# A three-helix minibinder against ketosteroid isomerase

The target, bacterial ketosteroid isomerase: MTDPNRAVVERFYHAFAQRDAEAMVACYSDDVVFSDPIFGTLRGADAGDMWRMLLSRAEQLEVHVDDVRANGDSASAHWRASYRFGPRARRVVNDVQARFQLRDGLICHHDDSFALWSWSRQALGLPGLLLGWSPLLQGKVRRQAFEGLRSYQQRRG

The starting minibinder, 65 residues long: DENVDFFREIVDDADESPEEKKRQVRKIREGIKRFLRNKGGELSDEEIREARLMIDVLSEYLARN

Here is the predicted structure of the unmutated complex.
Amino acid sequence: MTDPNRAVVERFYHAFAQRDAEAMVACYSDDVVFSDPIFGTLRGADAGDMWRMLLSRAEQLEVHVDDVRANGDSASAHWRASYRFGPRARRVVNDVQARFQLRDGLICHHDDSFALWSWSRQALGLPGLLLGWSPLLQGKVRRQAFEGLRSYQQRRG
Amino acid sequence: DENVDFFREIVDDADESPEEKKRQVRKIREGIKRFLRNKGGELSDEEIREARLMIDVLSEYLARN
Repeated sequence: MTDPNRAVVERFYHAFAQRDAEAMVACYSDDVVFSDPIFGTLRGADAGDMWRMLLSRAEQLEVHVDDVRANGDSASAHWRASYRFGPRARRVVNDVQARFQLRDGLICHHDDSFALWSWSRQALGLPGLLLGWSPLLQGKVRRQAFEGLRSYQQRRG
Repeated sequence: DENVDFFREIVDDADESPEEKKRQVRKIREGIKRFLRNKGGELSDEEIREARLMIDVLSEYLARN
């Protein structure tokens, strides 16, 4: 009695918890559109490469999925990631609400939302606490994330 | 100071007009001042020193630009 679309999303997070980037990407359509507060919008292979990069760098990653729901071609999940970030290895616990659209058993749209200020405070410490609501800091974080993705793609190739 | 260098990098890297950068820097400085007045008792001495250093750096930026 498993909804096929729910099963796809459950498989995605199982792969995530196993640090299996290729199994995660296999859940995506070739034309997937991904978005979150840090990267903004990523399309197609860029979305898959983002997961490959994050998992290649993750330290002490733990992923817990609390709630997976599916209704027709839509799905959602709440999940939490715990990991170490940056040269000071700061502990980050990020609560994420995910929303999905599926087509032909594959994720074609994936939107993650979370509180960027809360992330910044944990990841960056005092500068994040003092500056984290600022568009300047949020813009810098996004640019650095995007530069990291491009660098990862170049080194892999 | 690592926090000060990080702030300067943030402003230098931002793709914003000089006028918008100054507006954001002013908002940050005033926000830090309000945080210290209202919640400074919850900060360590080191955190207070770093916040005050940041206020000085932001003030210097505004004076120069």

The site is a leucine-rich, largely helical stretch of the target. L126, P127, L129, L130 and L131 form a hydrophobic patch, which continues through the W133–S134 loop to P135, L136 and L137. K140, R143, Q144 and the loop residue R88 add a polar, mostly basic border.

The binder's helix 1 lays F6 and I10 on this surface and pairs acidic side chains with target R88 and K140. Helix 2 covers the stretch from L129 to L136, and helix 3 meets L126 and L130.

Nothing here has been assayed: structures and binding effects alike are predictions. Each round makes one swap in the current lead, the best design so far.

## The hydrophobic face from P127 to L137

In round 1, F6→Y is predicted to be affinity-neutral. The helix 1 phenylalanine rests on target P127 and L137, and tyrosine keeps both while also reaching K140. The ring does much the same job with or without the hydroxyl here, and the starting design remains the current lead.

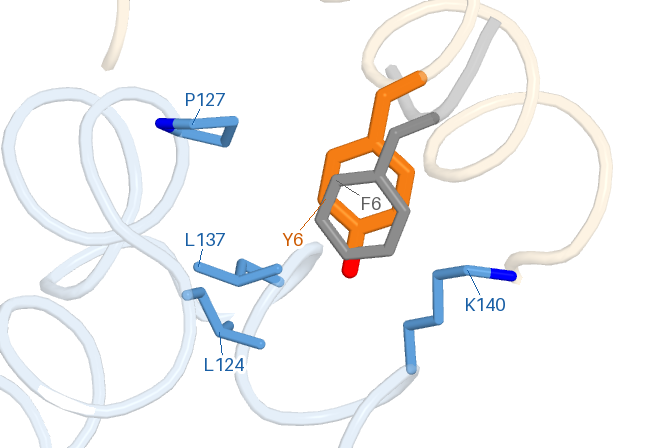
F6→Y, with the old side chain in gray, the new one in orange, and target L124, P127, L137 and K140 in blue. Only one of the repeated predictions is pictured each time, with dashes for its possible hydrogen bonds; the discussion ignores those that don't recur across predictions.

With A14→M in round 2, the binder ends up binding worse in the model. This loop alanine only grazes target L136 and R143. Methionine may be too long for the space, but it cannot be placed reliably, so that is a guess. A14 stays.

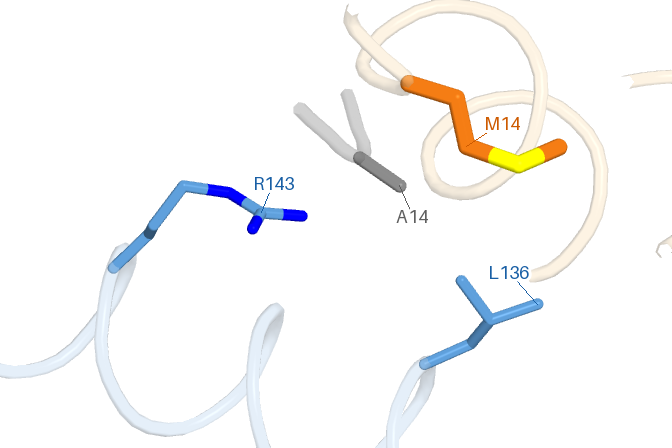
A14→M beside target L136 and R143.

Round 3's I28→Q variant is predicted to engage the target less strongly than the current lead. From helix 2, isoleucine sits against target L131 and S134. Glutamine has no dependable modelled position, though a polar amide is plausibly a poor partner for this greasy surface. I28 is kept.

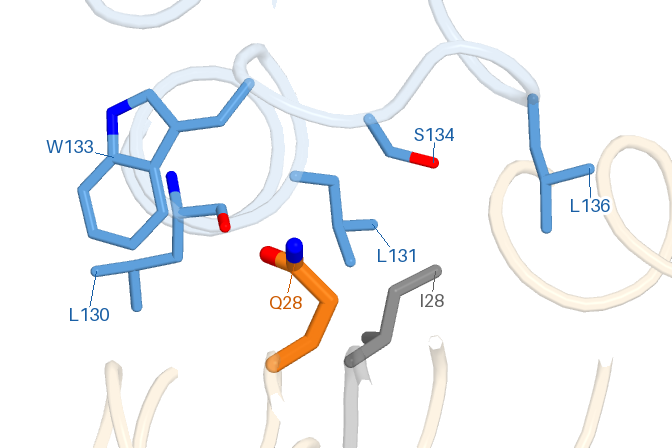
I28→Q among target L130, L131, W133, S134 and L136.

Round 4 builds V11→I, the far stronger binder by prediction. Both side chains merely brush target L136 from helix 1, so direct contact does not explain it. Elsewhere, binder F7 and I10 gain packing on target L131, and F6 on K140, while E9 stops packing against K140 and E50 against L126. The extra carbon may reseat helix 1. This variant becomes the current lead.

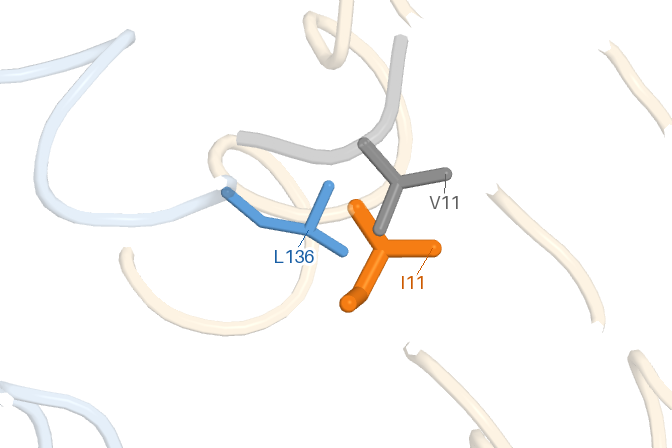
V11→I next to target L136.

## The flanks at R88 and L126

Round 5 tries E2→Q, and modelled binding drops. The helix 1 glutamate forms a salt bridge with target R88, which the similarly shaped but neutral glutamine reduces to a hydrogen bond. The lost charge may matter in this design, although one swap cannot show that the bridge is essential. E2 stays.

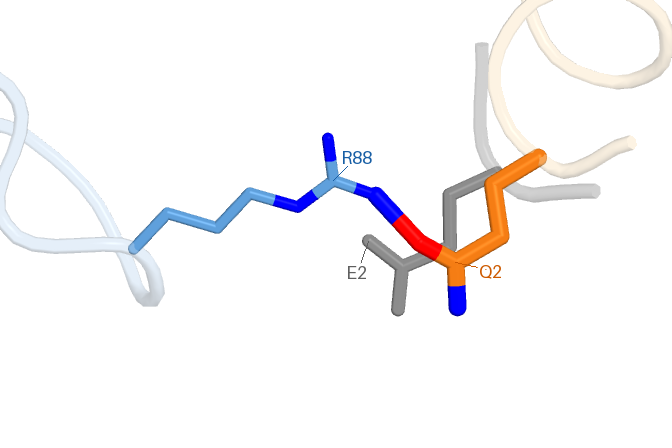
E2→Q with target R88.

Introduced in round 6, E50→Y produces a large loss in predicted binding. In the current lead, this helix 3 glutamate only skims target L126. Tyrosine adds bulk and removes a charge, but with no trustworthy pose the cause is unresolved. The swap is dropped.

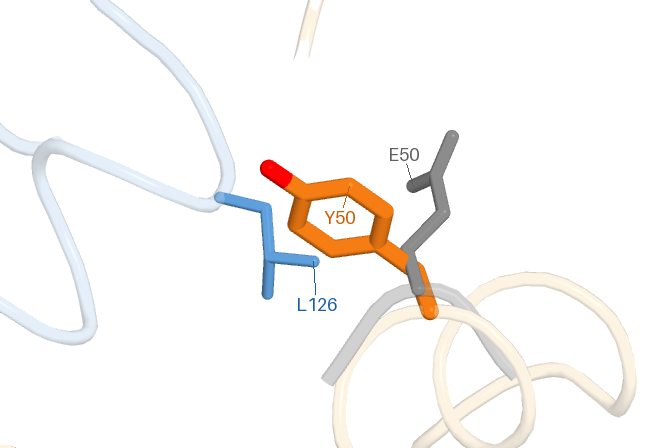
E50→Y near target L126, with the variant laid onto the earlier design's pose.

## Helix 1 and the polar border

Round 7 returns to F6→Y, now computed to enhance affinity. In the I11 background, phenylalanine contacts target L124, P127 and K140. Tyrosine gives up L124, keeps the others, and both touches and hydrogen-bonds to Q144. Binder D15 also gains a salt bridge to target R143.

Only V11→I separates this variant from that of round 1, so it probably positions the ring where the hydroxyl can find a partner. A neutral swap can be worth revisiting once its surroundings change. Y6 joins the current lead.

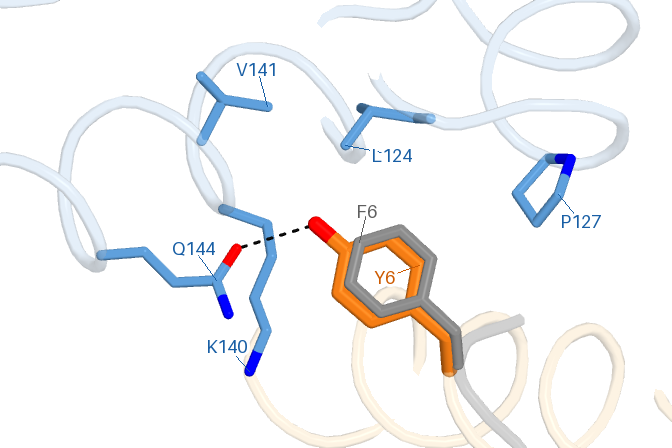
F6→Y with target L124, P127, K140, V141 and Q144.

As for F7→V in round 8, the design is predicted to bind better. Valine meets target L131 just as the larger ring does. Binder I10 loses L131, while M54 on helix 3 gains target P127, suggesting that less bulk at position 7 lets helix 3 settle closer. V7 is carried forward.

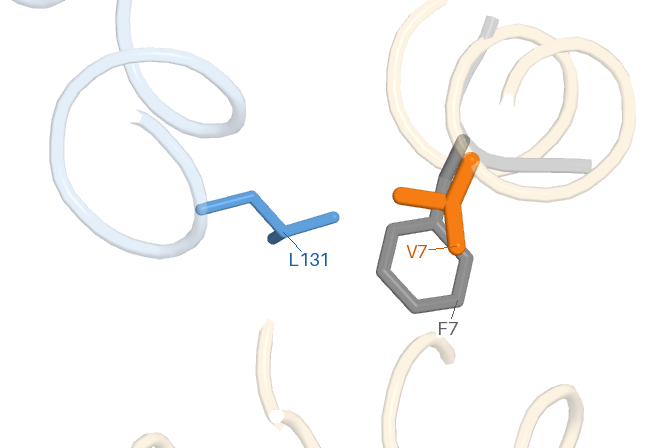
F7→V beside target L131.

In round 9, the I10→V variant is expected to engage the target about as strongly as the current lead. The shorter branched side chain still reaches target L136, L137 and K140, and there is new packing of binder Y6 on L124 and D15 on R143. The extra carbon seems dispensable, but without a gain I10 stays.

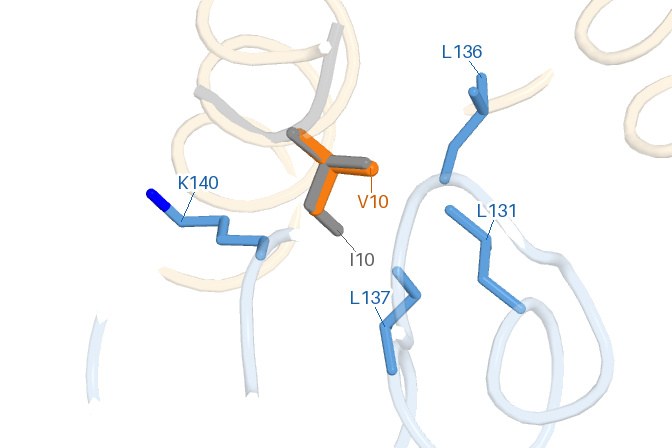
I10→V among target L131, L136, L137 and K140.

Built from the current lead in round 10, Y6→Q is the weaker binder in the model. Glutamine holds on to target P127 but loses the K140 packing and the Q144 hydrogen bond, and binder V7 comes off L131. Hydrogen-bonding ability alone is apparently insufficient; the ring probably supplies both a broad surface and a rigid support for the hydroxyl. Y6 is retained.

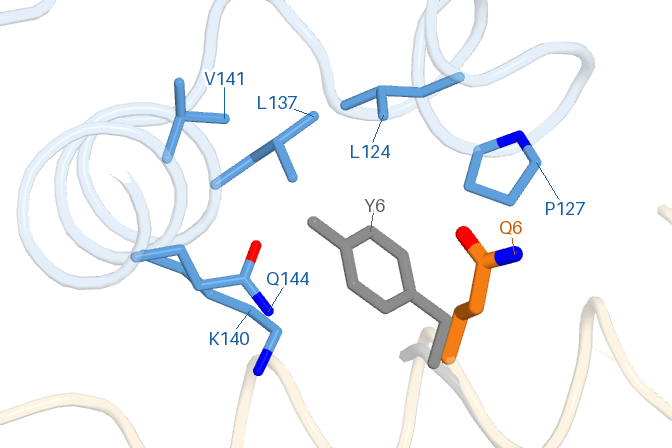
Y6→Q with target L124, P127, L137, K140, V141 and Q144.

Round 11 tries E2→P, and predicted binding holds steady. The salt bridge to target R88 gives way to a glancing touch, so charge loss cannot be the whole story of E2→Q. Proline is often comfortable at the start of a helix and may compensate, or the swaps adopted since may make the bridge matter less. The current lead keeps E2.

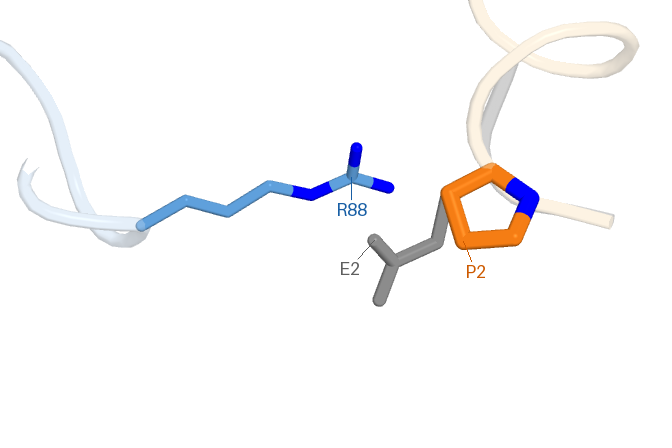
E2→P next to target R88.

## Helices 2 and 3 along the leucines

In round 12, K21→E produces no net change in computed binding. Lysine and glutamate alike make only marginal contact with target L136 from helix 2. The binder's loop loses the D15 bridge to R143 and the E16 packing on L136, which suggests that these are minor or are offset elsewhere. K21 stays.

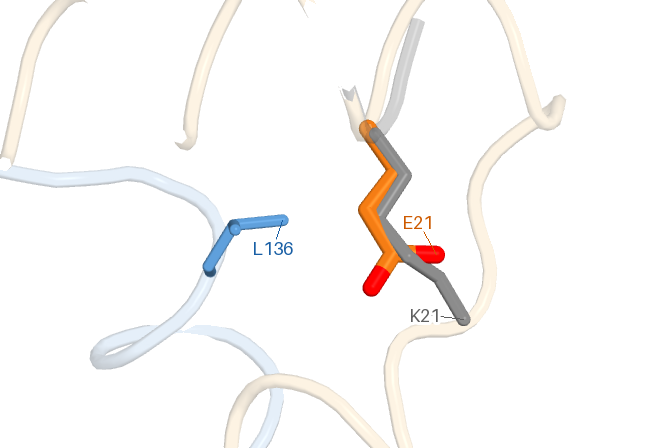
K21→E near target L136.

Round 13's M54→A is predicted to reduce affinity sharply. Methionine stretches from helix 3 to target L126 and P127, whereas alanine makes no persistent contact. Binder Y6 picks up L137, but the D15 bridge and E16 packing go again. Since those also vanish in round 12 at no net cost, the missing methionine packing is the likelier cause. M54 is kept.

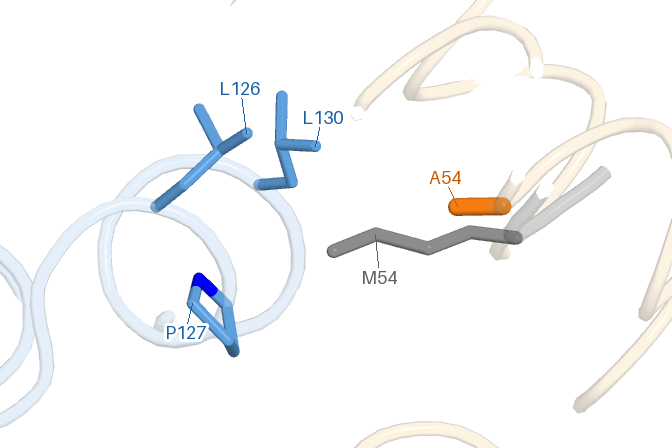
M54→A with target L126, P127 and L130.

With A51→W in round 14, the binder ends up binding far worse in the model. The helix 3 alanine lightly touches target L126 and L130, and tryptophan packs against both, plus L129. Binder V7 also gains P127, I10 gains L131, and Q24 hydrogen-bonds to S134.

However, binder F35 loses target L129 and L130, and E47 loses L126. The indole seems to displace its own neighbours from leucines they already cover, so added contacts need not mean a better fit. A51 stays.

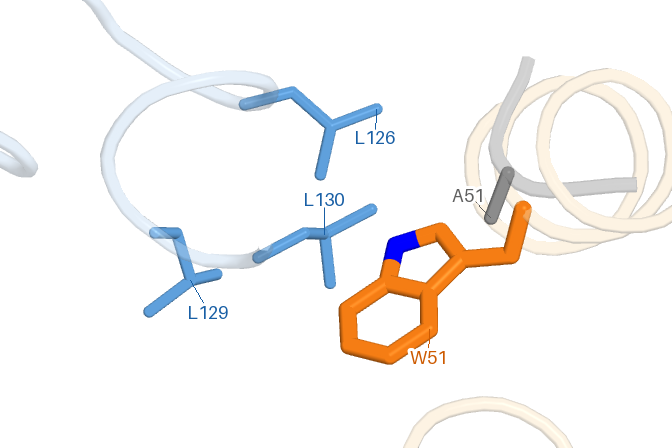
A51→W against target L126, L129 and L130.

Round 15's F35→H variant is predicted to hold the target about as well as the current lead. Either ring lies on target L129 and L130 from helix 2, so a flat shape may matter more here than strong hydrophobicity. F35 remains.

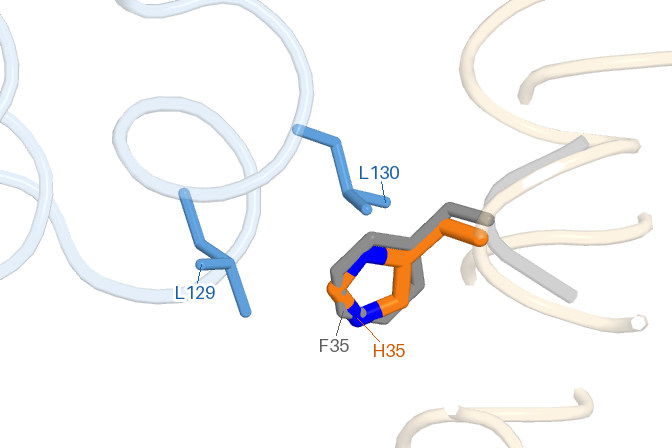
F35→H beside target L129 and L130.

Round 16 builds Q24→W, which models as neither clearly stronger nor weaker. The helix 2 glutamine already rests on target P135 and L136, and tryptophan extends that to W133. The added surface brings no evident benefit, for reasons the contacts do not reveal, and Q24 is kept.

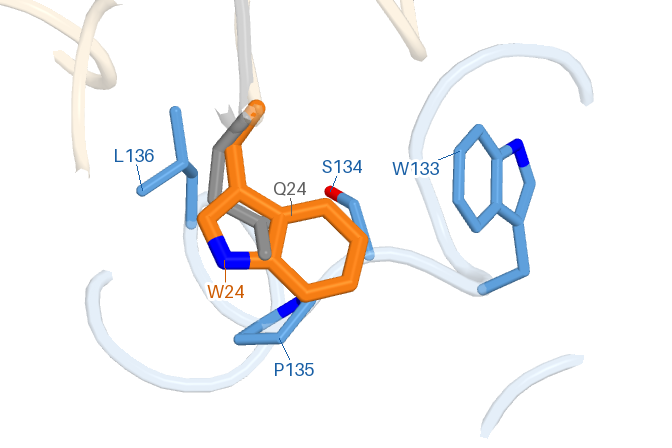
Q24→W with target W133, S134, P135 and L136.

Round 17 tries M54→E, and predicted binding falls steeply. Methionine covers target L126 and P127, while glutamate cannot be placed with confidence. Read alongside alanine, this suggests that the position needs both reach and nonpolar character, a carboxylate being costly to bury against leucine and proline. M54 stays.

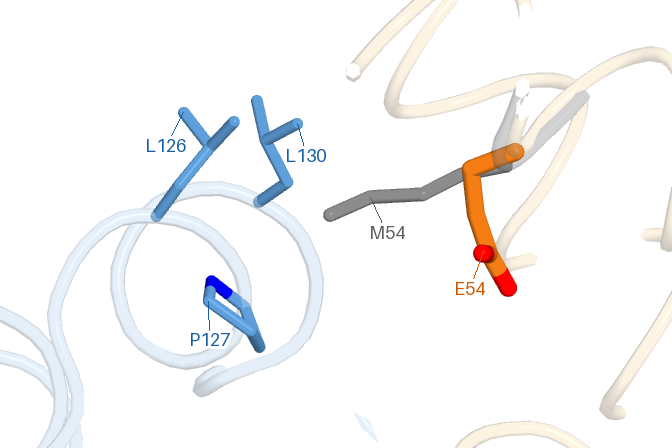
M54→E laid onto the earlier design's pose, with target L126, P127 and L130.

## The whole interface

The best design is that of round 8, F6→Y + F7→V + V11→I. It is predicted to bind far better than the start, and its interface is modelled with confidence.

Its sequence: DENVDYVREIIDDADESPEEKKRQVRKIREGIKRFLRNKGGELSDEEIREARLMIDVLSEYLARN

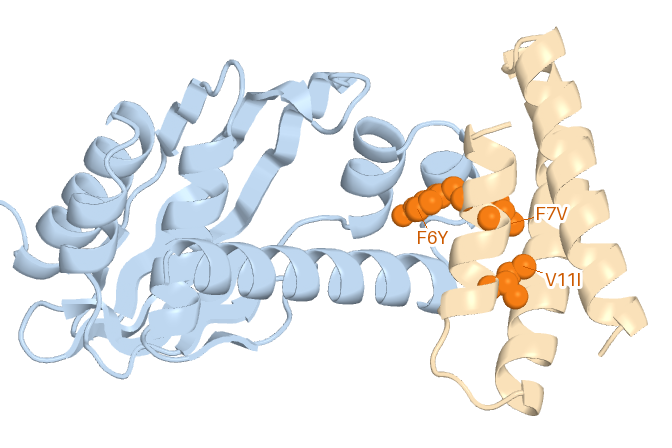
The final complex, with the target in pale blue, the binder in pale orange, and side chains that differ from the start as orange spheres.

The predictions favor a binder that covers the target's leucines with well-sized nonpolar side chains. The clearest cases are a long hydrophobic residue at binder position 54, over target L126 and P127, and a branched one at 28, against L131 and the W133–S134 loop. On helix 1, they favor isoleucine at 11, compact valine at 7, and either of those at 10. With I11 in place, tyrosine at 6 links packing on target P127 and K140 to a hydrogen bond with Q144.

Acidic binder residues complement the basic border, although the E2 and D15 bridges can be lost at no net predicted cost, and those from E9 and D13 to target K140 are untested. Binder positions 21, 24 and 35 tolerate the swaps tried. The changes to avoid, by prediction, are shortening or charging position 54, putting glutamine at 2, 6 or 28, and adding bulk at 14, 50 or 51, where a light touch on the target need not mean there is room to fill.